# Substitutions in a minibinder against a bacterial peroxidase

The target is a bacterial peroxidase: MAPAERALLEYVTKVTEAAYRTTDEDVQTLRDHGWTEPQIAEAVYITAMFAFFNRVADAFGIAPQGYLEMNAVTK

The starting minibinder is: SEEELEEAVEELLEELEEMKEELEERAERSPLIFALAALGLDPEPLEEFMDAVEEDPDADPEEVAIEIAEEYLEYQQARMDLAIEKIRDRYLN

This is the structural model for those sequences.
Amino acid sequence: MAPAERALLEYVTKVTEAAYRTTDEDVQTLRDHGWTEPQIAEAVYITAMFAFFNRVADAFGIAPQGYLEMNAVTK
Amino acid sequence: SEEELEEAVEELLEELEEMKEELEERAERSPLIFALAALGLDPEPLEEFMDAVEEDPDADPEEVAIEIAEEYLEYQQARMDLAIEKIRDRYLN
């Protein structure tokens, strides 16, 4: 995986796990790897949309069958 | 009133469907960014990605990530479809 792609992956992981801990320096690291502001915003927005979906599904008690479990059954 | 509740629930369901469509559109428009976001969001598709690239040295990691993210999107869309059905059954039957 290219260094730029790894940097964005690590940033999204941080946003997912602890968004309140993100800093301006985190974003500068992405810019240093060549990510543009619209691309960074896109990644954040997608992350937030998935968090929204996960929260709605959890609130309504949708089965906790995980991604790998579901994927293994369909293989 | 019961009519007001049903109307509010219908609006919620419409917004959920619109967000589903938005995710699909973004996956088509920005597939690499979408894939990296999906892999960073959930350790299970990330694990699948790491295993796949380790097992096939000739695989293009970018293509593998995009393919796994499409499967992850389908998984999440299925979960949301179940939630939509559950909400509809609870409040609109």
């Amino acid at each position: 995986m290219a260094p730029a792609e790894r940097a964005l992956l690590e940033y999204v992981t941080k946003v997912t796990e602890a968004a309140y801990r993100t800093t301006d320096e985190d974003v500068q690291t992405l810019r240093d790897h060549g990510w543009t502001e619209p691309q960074i915003a896109e990644a954040v927005y997608i992350t937030a949309m998935f968090a929204f979906f996960n929260r709605v599904a959890d609130a309504f008690g949708i089965a906790p069958q995980g991604y790998l479990e579901m994927n293994a059954v369909t293989k | 009133s019961e009519e007001e509740l049903e109307e509010a629930v219908e609006e919620l369901l419409e917004e959920l469907e619109e967000m589903k469509e938005e995710l699909e559109e973004r996956a088509e428009r920005s597939p690499l960014i979408f894939a990296l976001a999906a892999l960073g969001l959930d350790p299970e598709p990330l694990e699948e990605f790491m295993d796949a690239v380790e097992e096939d040295p000739d695989a293009d990691p970018e293509e593998v990530a995009i393919e796994i993210a499409e499967e992850y999107l389908e998984y999440q869309q299925a979960r949301m479809d179940l939630a939509i059905e559950k909400i509809r059954d609870r409040y609109l039957n």

Every structure and binding outcome here comes from prediction, not measurement.

## M19A/G40A/P45V

The M19A/G40A/P45V mutant's affinity is estimated to be higher than that of the starting design. Binder A19 keeps target F53 but gives up M49 and F52. A40 trades glycine's backbone hydrogen bond to target T13 for packing against V12 and T13, and V45 replaces proline against target Y67. Removing glycine and proline may steady the helices, though no substitution can be credited alone. This becomes the working design.

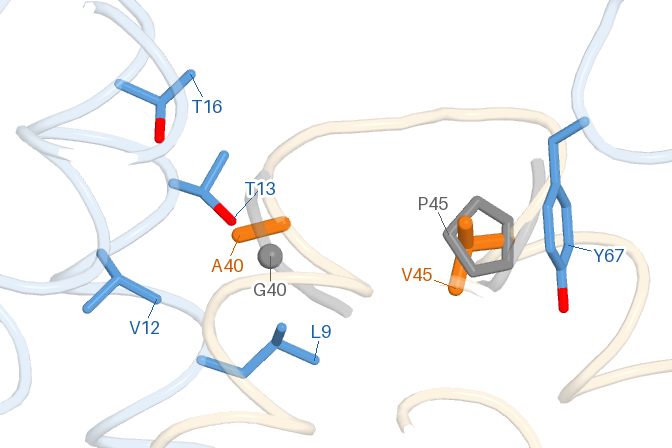
G40A and P45V beside target V12, T13 and Y67, with old side chains gray, new ones orange and target residues blue. In every panel, a dashed line is a polar contact in that particular model; the description keeps to bonds found in a majority of the models.

## E22N/L32E/K86Y

E22N/L32E/K86Y severely compromises predicted affinity. Binder N22 loses the hydrogen bond to target Y45, and E32 brings a negative charge close to target E5. Y86 lies against target F60 and I62 but gives up lysine's hydrogen bond to the F60 backbone. Lost bonds and repulsion may both contribute.

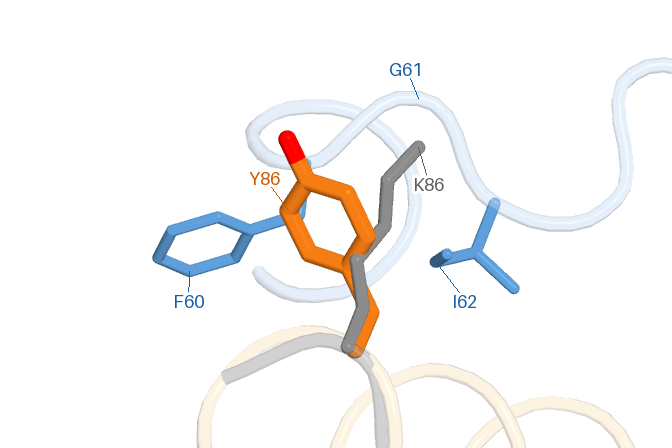
K86Y beside target F60, G61 and I62.

## E44V/P61L/A83N

Introducing E44V/P61L/A83N is expected to lower binding. Binder V44 cannot make glutamate's hydrogen bonds to the backbone of target Y67 and L68, and position 61 stays peripheral. N83 sets a polar amide against nonpolar target V56, A57 and I62, probably a poor match, and nearby binder R79 loses its salt bridge to target D58.

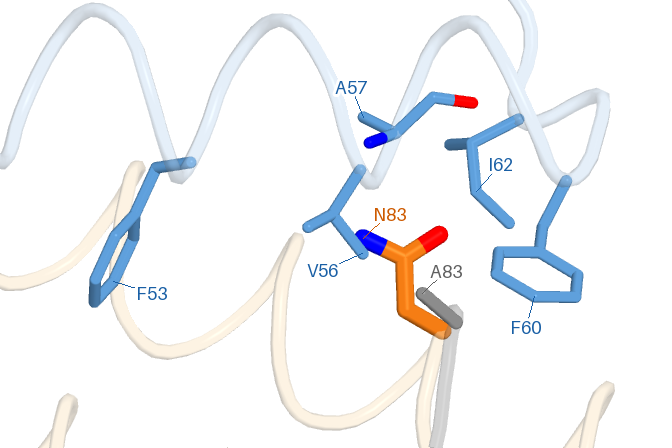
A83N beside target V56, A57 and I62.

## E22M/A40L/E71I

Predicted binding under E22M/A40L/E71I is greatly impaired. The mutant cannot be placed reliably on the target, so only the old contacts guide us. Methionine cannot reproduce binder E22's hydrogen bond to target Y45, and leucine may be too large where binder A40 meets target V12 and T13. Binder E71 is marginal in the working design.

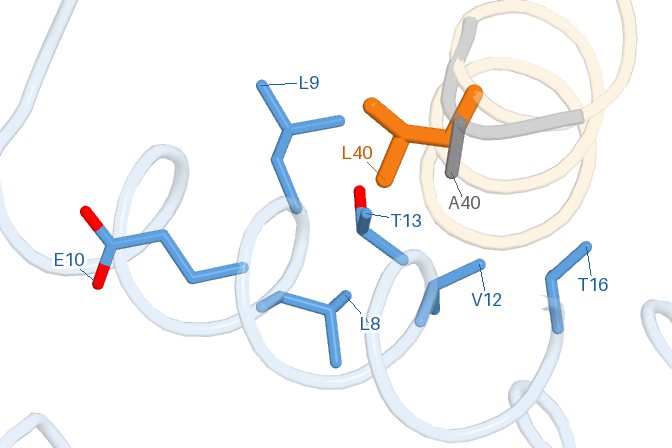
A40L with target L9, V12, T13 and T16.

## A37L/E71M/Q76L

Grafting A37L/E71M/Q76L onto the working design loosens its modelled grip considerably. Binder L37 adds target V12 and A43 to alanine's contacts with I46 and F50, but binder L32 and I33 lose contacts, as though the bulk displaces helix 2. M71 gains packing against target Y67, while L76 loses the hydrogen bond to target N54.

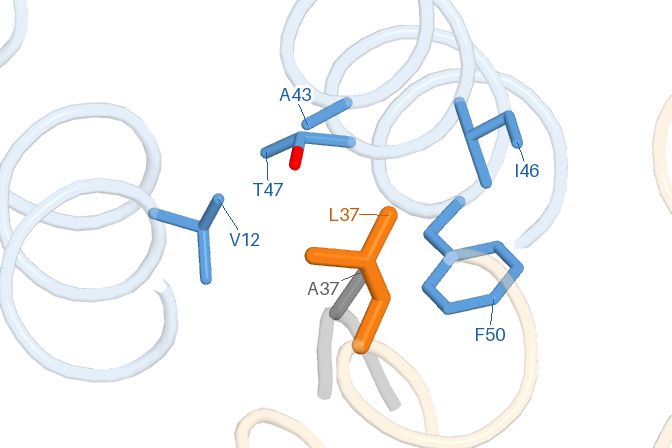
A37L among target V12, A43, I46 and F50.

## L32N/A40S/R79Q

The computed affinity of L32N/A40S/R79Q comes out far behind the working design's. Binder N32 leaves target E5, and Q79 gives up the salt bridge to target D58 and the hydrogen bond to N54. New hydrogen bonds, from S40 to target T16 and from Q79 to the target A63 backbone, apparently cannot compensate.

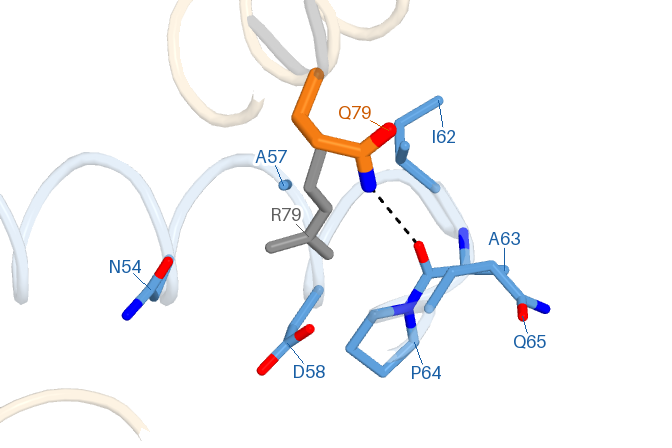
R79Q near target N54, D58, I62 and A63.

## R26I/A40N/M80H

This mutant's affinity is estimated to be much lower than the working design's. Binder I26 keeps arginine's packing but not its salt bridge to target E42. The more polar H80 holds target F53 and loses V56. N40 gains a hydrogen bond to target T16, though it may fit less comfortably than alanine.

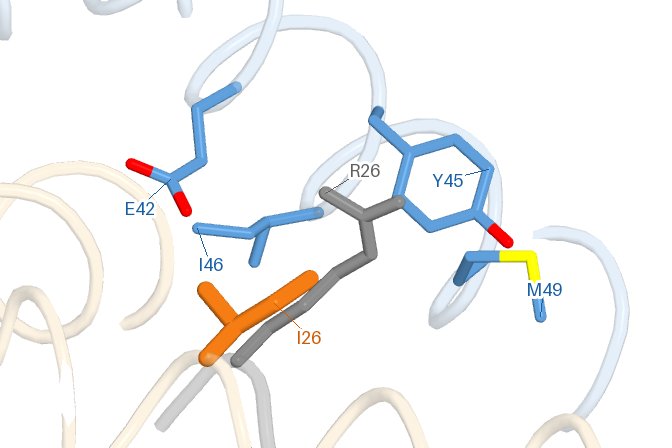
R26I beside target E42, Y45 and I46.

## A40G/V45A/A83V

A40G/V45A/A83V compromises predicted affinity. Without its methyl group, binder position 40 only grazes target V12 and T13. A45 still meets target Y67, and V83 adds target A57 to its I62 contact. The result is consistent with alanine being useful at 40, but does not isolate it.

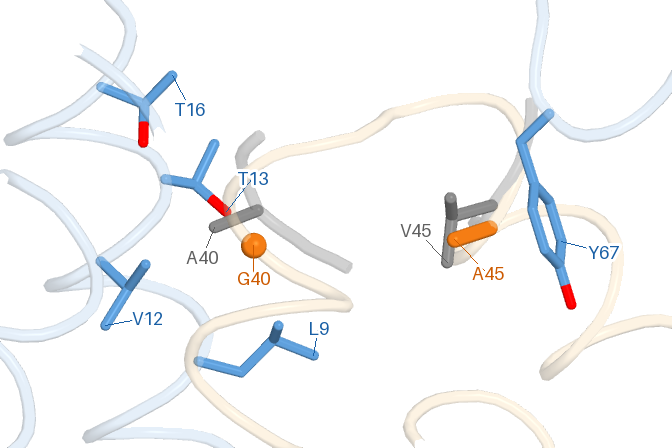
A40G and V45A beside target V12, T13 and Y67.

## F34G/L39I/A83M

Introducing F34G/L39I/A83M is predicted to lower binding sharply. Binder G34 removes the ring that covers target I46 and F50, probably leaving a cavity and a more flexible helix. I39 gains target L9 and M83 spreads onto target F53, V56 and A57, without rescuing the mutant.

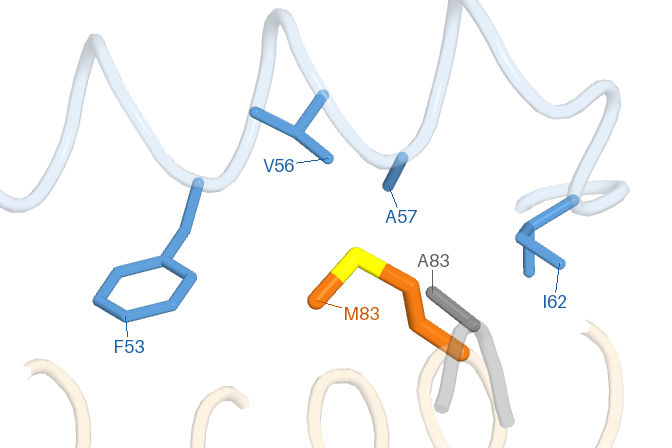
A83M among target F53, V56, A57 and I62.

## A19V/D42N/V45F

Modelled binding under A19V/D42N/V45F is impaired. Binder V19 recovers target M49 and F52, F45 stays on target Y67, and N42 loses only a glancing contact with that tyrosine. Binder L36 and A37 slip off target M1 and F50 respectively, but the substituted residues' own contacts do not explain the decline.

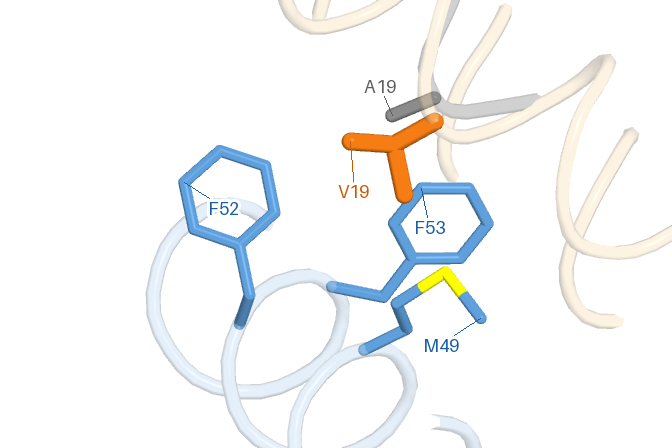
A19V beside target M49, F52 and F53.

## L16V/L23R/Y75E

Grafting L16V/L23R/Y75E onto the working design greatly weakens its predicted grip. Binder R23 places a charge among target M49, F50 and F53, where shedding water is likely to be costly. E75 largely abandons tyrosine's contacts with target G66, Y67 and M70, and the shorter V16 no longer reaches target V56.

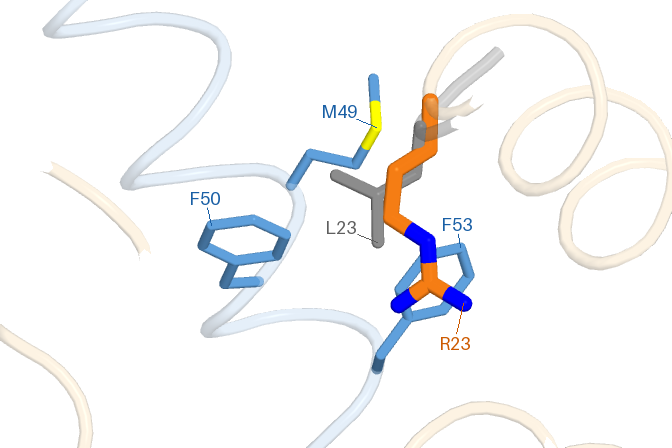
L23R among target M49, F50 and F53.

## L32H/L82I/R90F

Set against the working design, L32H/L82I/R90F comes out far behind in computed affinity. Binder H32 gains a hydrogen bond to target E5, but I82 withdraws from target I62 and F90 has no stable partner. Binder I33, L36 and A37 also lose contacts, suggesting that helix 2 is less well seated.

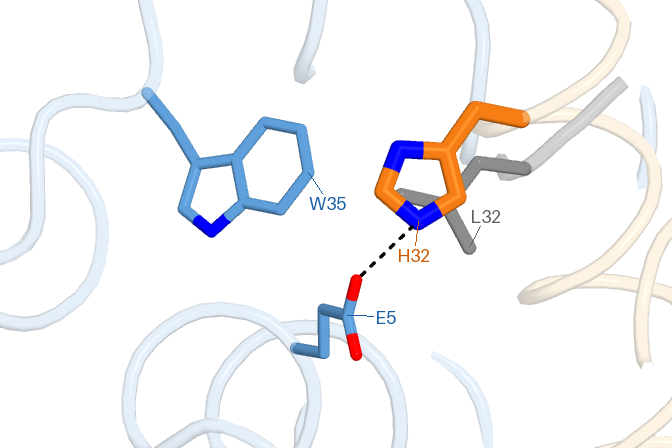
L32H near target E5 and W35.

## L41D/E44D/F49Y

The L41D/E44D/F49Y mutant's affinity is estimated to be much higher than the working design's. Binder D41 stays against target F50 and gains a hydrogen bond to target N54, which loses its bond to binder R79. The shorter D44 gives up the backbone bonds to target Y67 and L68, and Y49 keeps target M1.

A carboxylate accepting a bond from the target N54 amide is an attractive explanation, but the substitutions arrive together. All three are carried forward in the new working design.

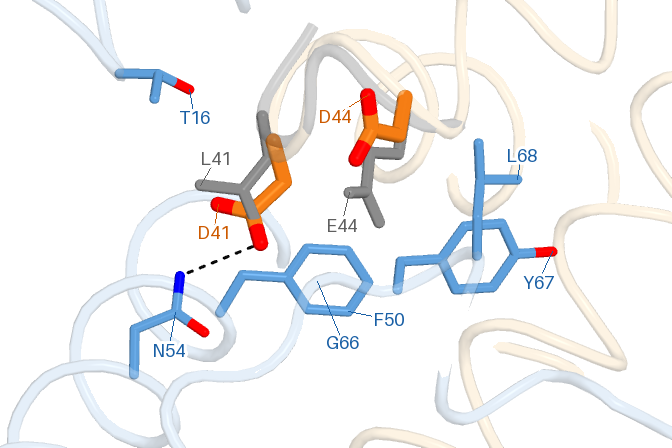
L41D and E44D near target F50, N54, Y67 and L68.

## A37I/V45I/I87F

A37I/V45I/I87F severely compromises modelled affinity. Binder I45 and F87 keep their respective partners, target Y67 and F60. I37 reaches additionally to target V12, A43 and T47, while binder L23, L32 and A40 each lose a contact. As with leucine, bulk at 37 may wedge the surfaces apart.

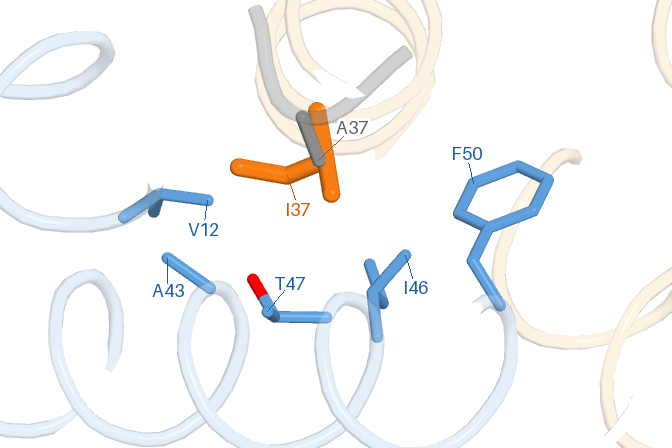
A37I among target V12, A43, I46, T47 and F50.

## R26K/R29K/E48Q

Introducing R26K/R29K/E48Q is expected to leave binding about the same. Binder K26 retains the salt bridge to target E42, whereas K29 loses its own, which therefore seems dispensable. Q48 still hydrogen bonds to target Y67, a role that needs no charge. The substitutions are not kept.

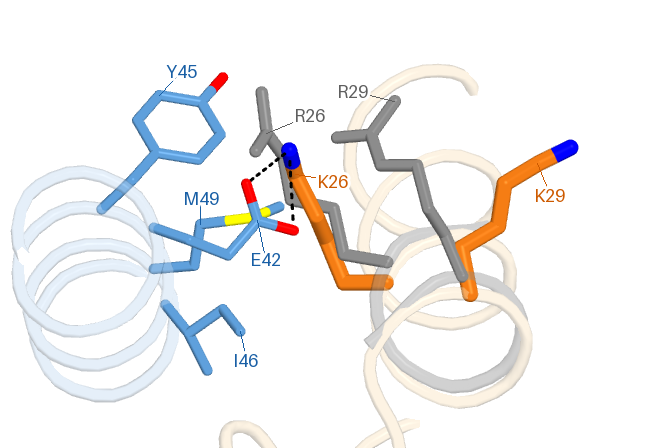
R26K and R29K near target E42, Y45 and I46.

## K20R/A37G/D42E

Predicted binding under K20R/A37G/D42E is impaired. Binder R20 keeps target F53, and position 42 still lacks a lasting partner. The clearest change is at G37, which only brushes target I46 and F50. Alongside the leucine and isoleucine mutants, this suggests a space sized for a methyl group.

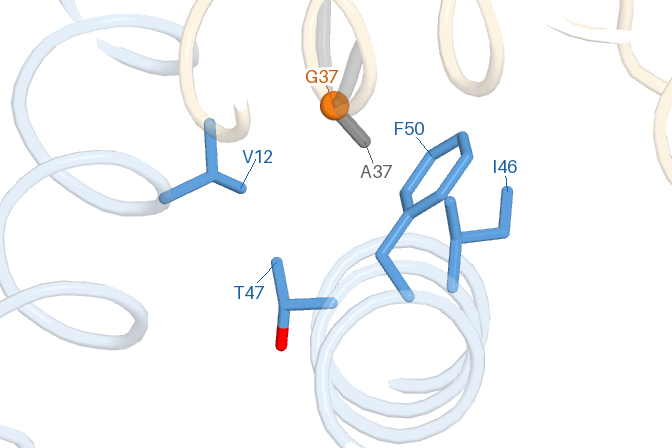
A37G beside target V12, I46 and F50.

## E22Q/L36R/M80F

Grafting E22Q/L36R/M80F onto the working design loosens its computed grip. Binder R36 gains a salt bridge to target E5 but leaves W35, and F80 adds target F52. Q22 loses the hydrogen bond to target Y45, and binder L23 comes off target F50. These losses may outweigh the new contacts.

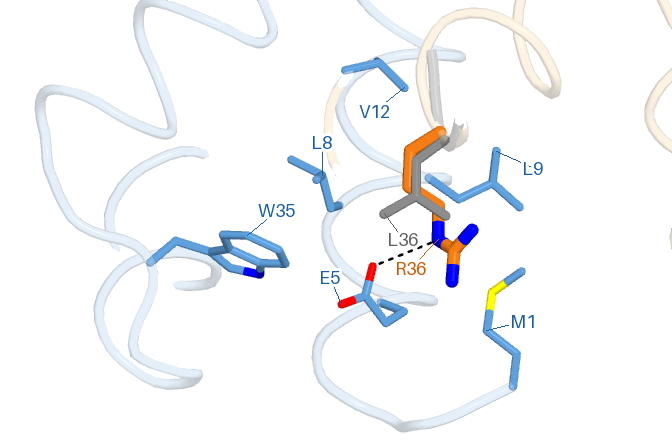
L36R near target M1, E5, L8 and W35.

## A19M/D41Q/V45P

The predicted affinity of A19M/D41Q/V45P comes out behind the working design's. Binder M19 regains target M49 and F52, but P45 loses target Y67, and Q41 hydrogen bonds to target T16 instead of N54. This fits a useful role for aspartate at 41, although the two reversions could also be responsible.

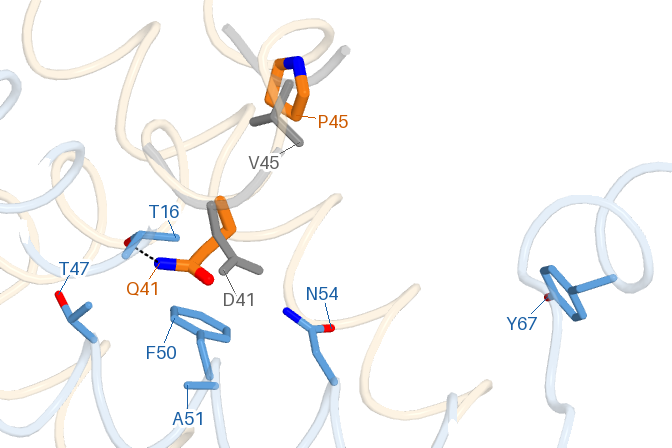
D41Q and V45P near target T16, F50, N54 and Y67.

## R26E/L32V/L36A

This mutant's affinity is estimated to be close to the working design's, and it is not adopted. Binder E26 keeps its packing but faces a like charge in target E42, and the salt bridges from binder positions 26 and 29 both disappear. V32 keeps target E5, while A36 retains only target L8. The contacts do not readily explain such tolerance; perhaps these salt bridges contribute little.

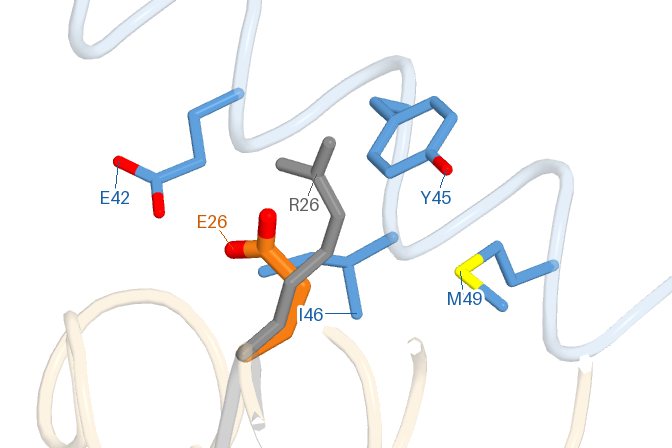
R26E beside target E42, Y45 and I46.

## M19A/G40A/L41D/E44D/P45V/F49Y

The best design overall combines M19A/G40A/P45V with L41D/E44D/F49Y. It has a confidently modelled interface and is predicted to bind far better than the start.

Its sequence is: SEEELEEAVEELLEELEEAKEELEERAERSPLIFALAALADDPDVLEEYMDAVEEDPDADPEEVAIEIAEEYLEYQQARMDLAIEKIRDRYLN

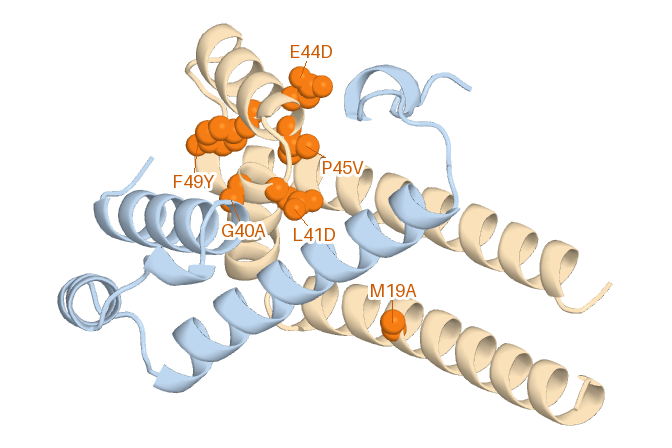
The whole complex, with the target pale blue, the binder pale orange and side chains that differ from the start as orange spheres.

## What this target wants from a binder

Because every mutant combines substitutions, preferences at single positions are inferences. The predictions favor nonpolar cover for target I46, M49, F50, F53 and V56, supplied by binder L23, F34 and M80. Binder L82, A83 and I87 extend that cover to target F60 and I62, while binder V45, Y72 and Y75 surround target Y67. Alanine is favored at binder 37 and 40, where helix 2 approaches the target closely, and suffices at 19 and 83.

Among polar contacts, the predictions favor binder D41 and Q76 bonding to target N54, binder R79 pairing with target D58, and binder E22 bonding to target Y45. Charge at binder 26, 29 and 48 appears negotiable.

They disfavor glycine at binder 34, 37 or 40, larger side chains at 37 or 40, and charged or polar replacements at 23, 75, 80 or 83. Extra contacts are no guarantee: larger side chains here often reach more of the target while predicted binding falls.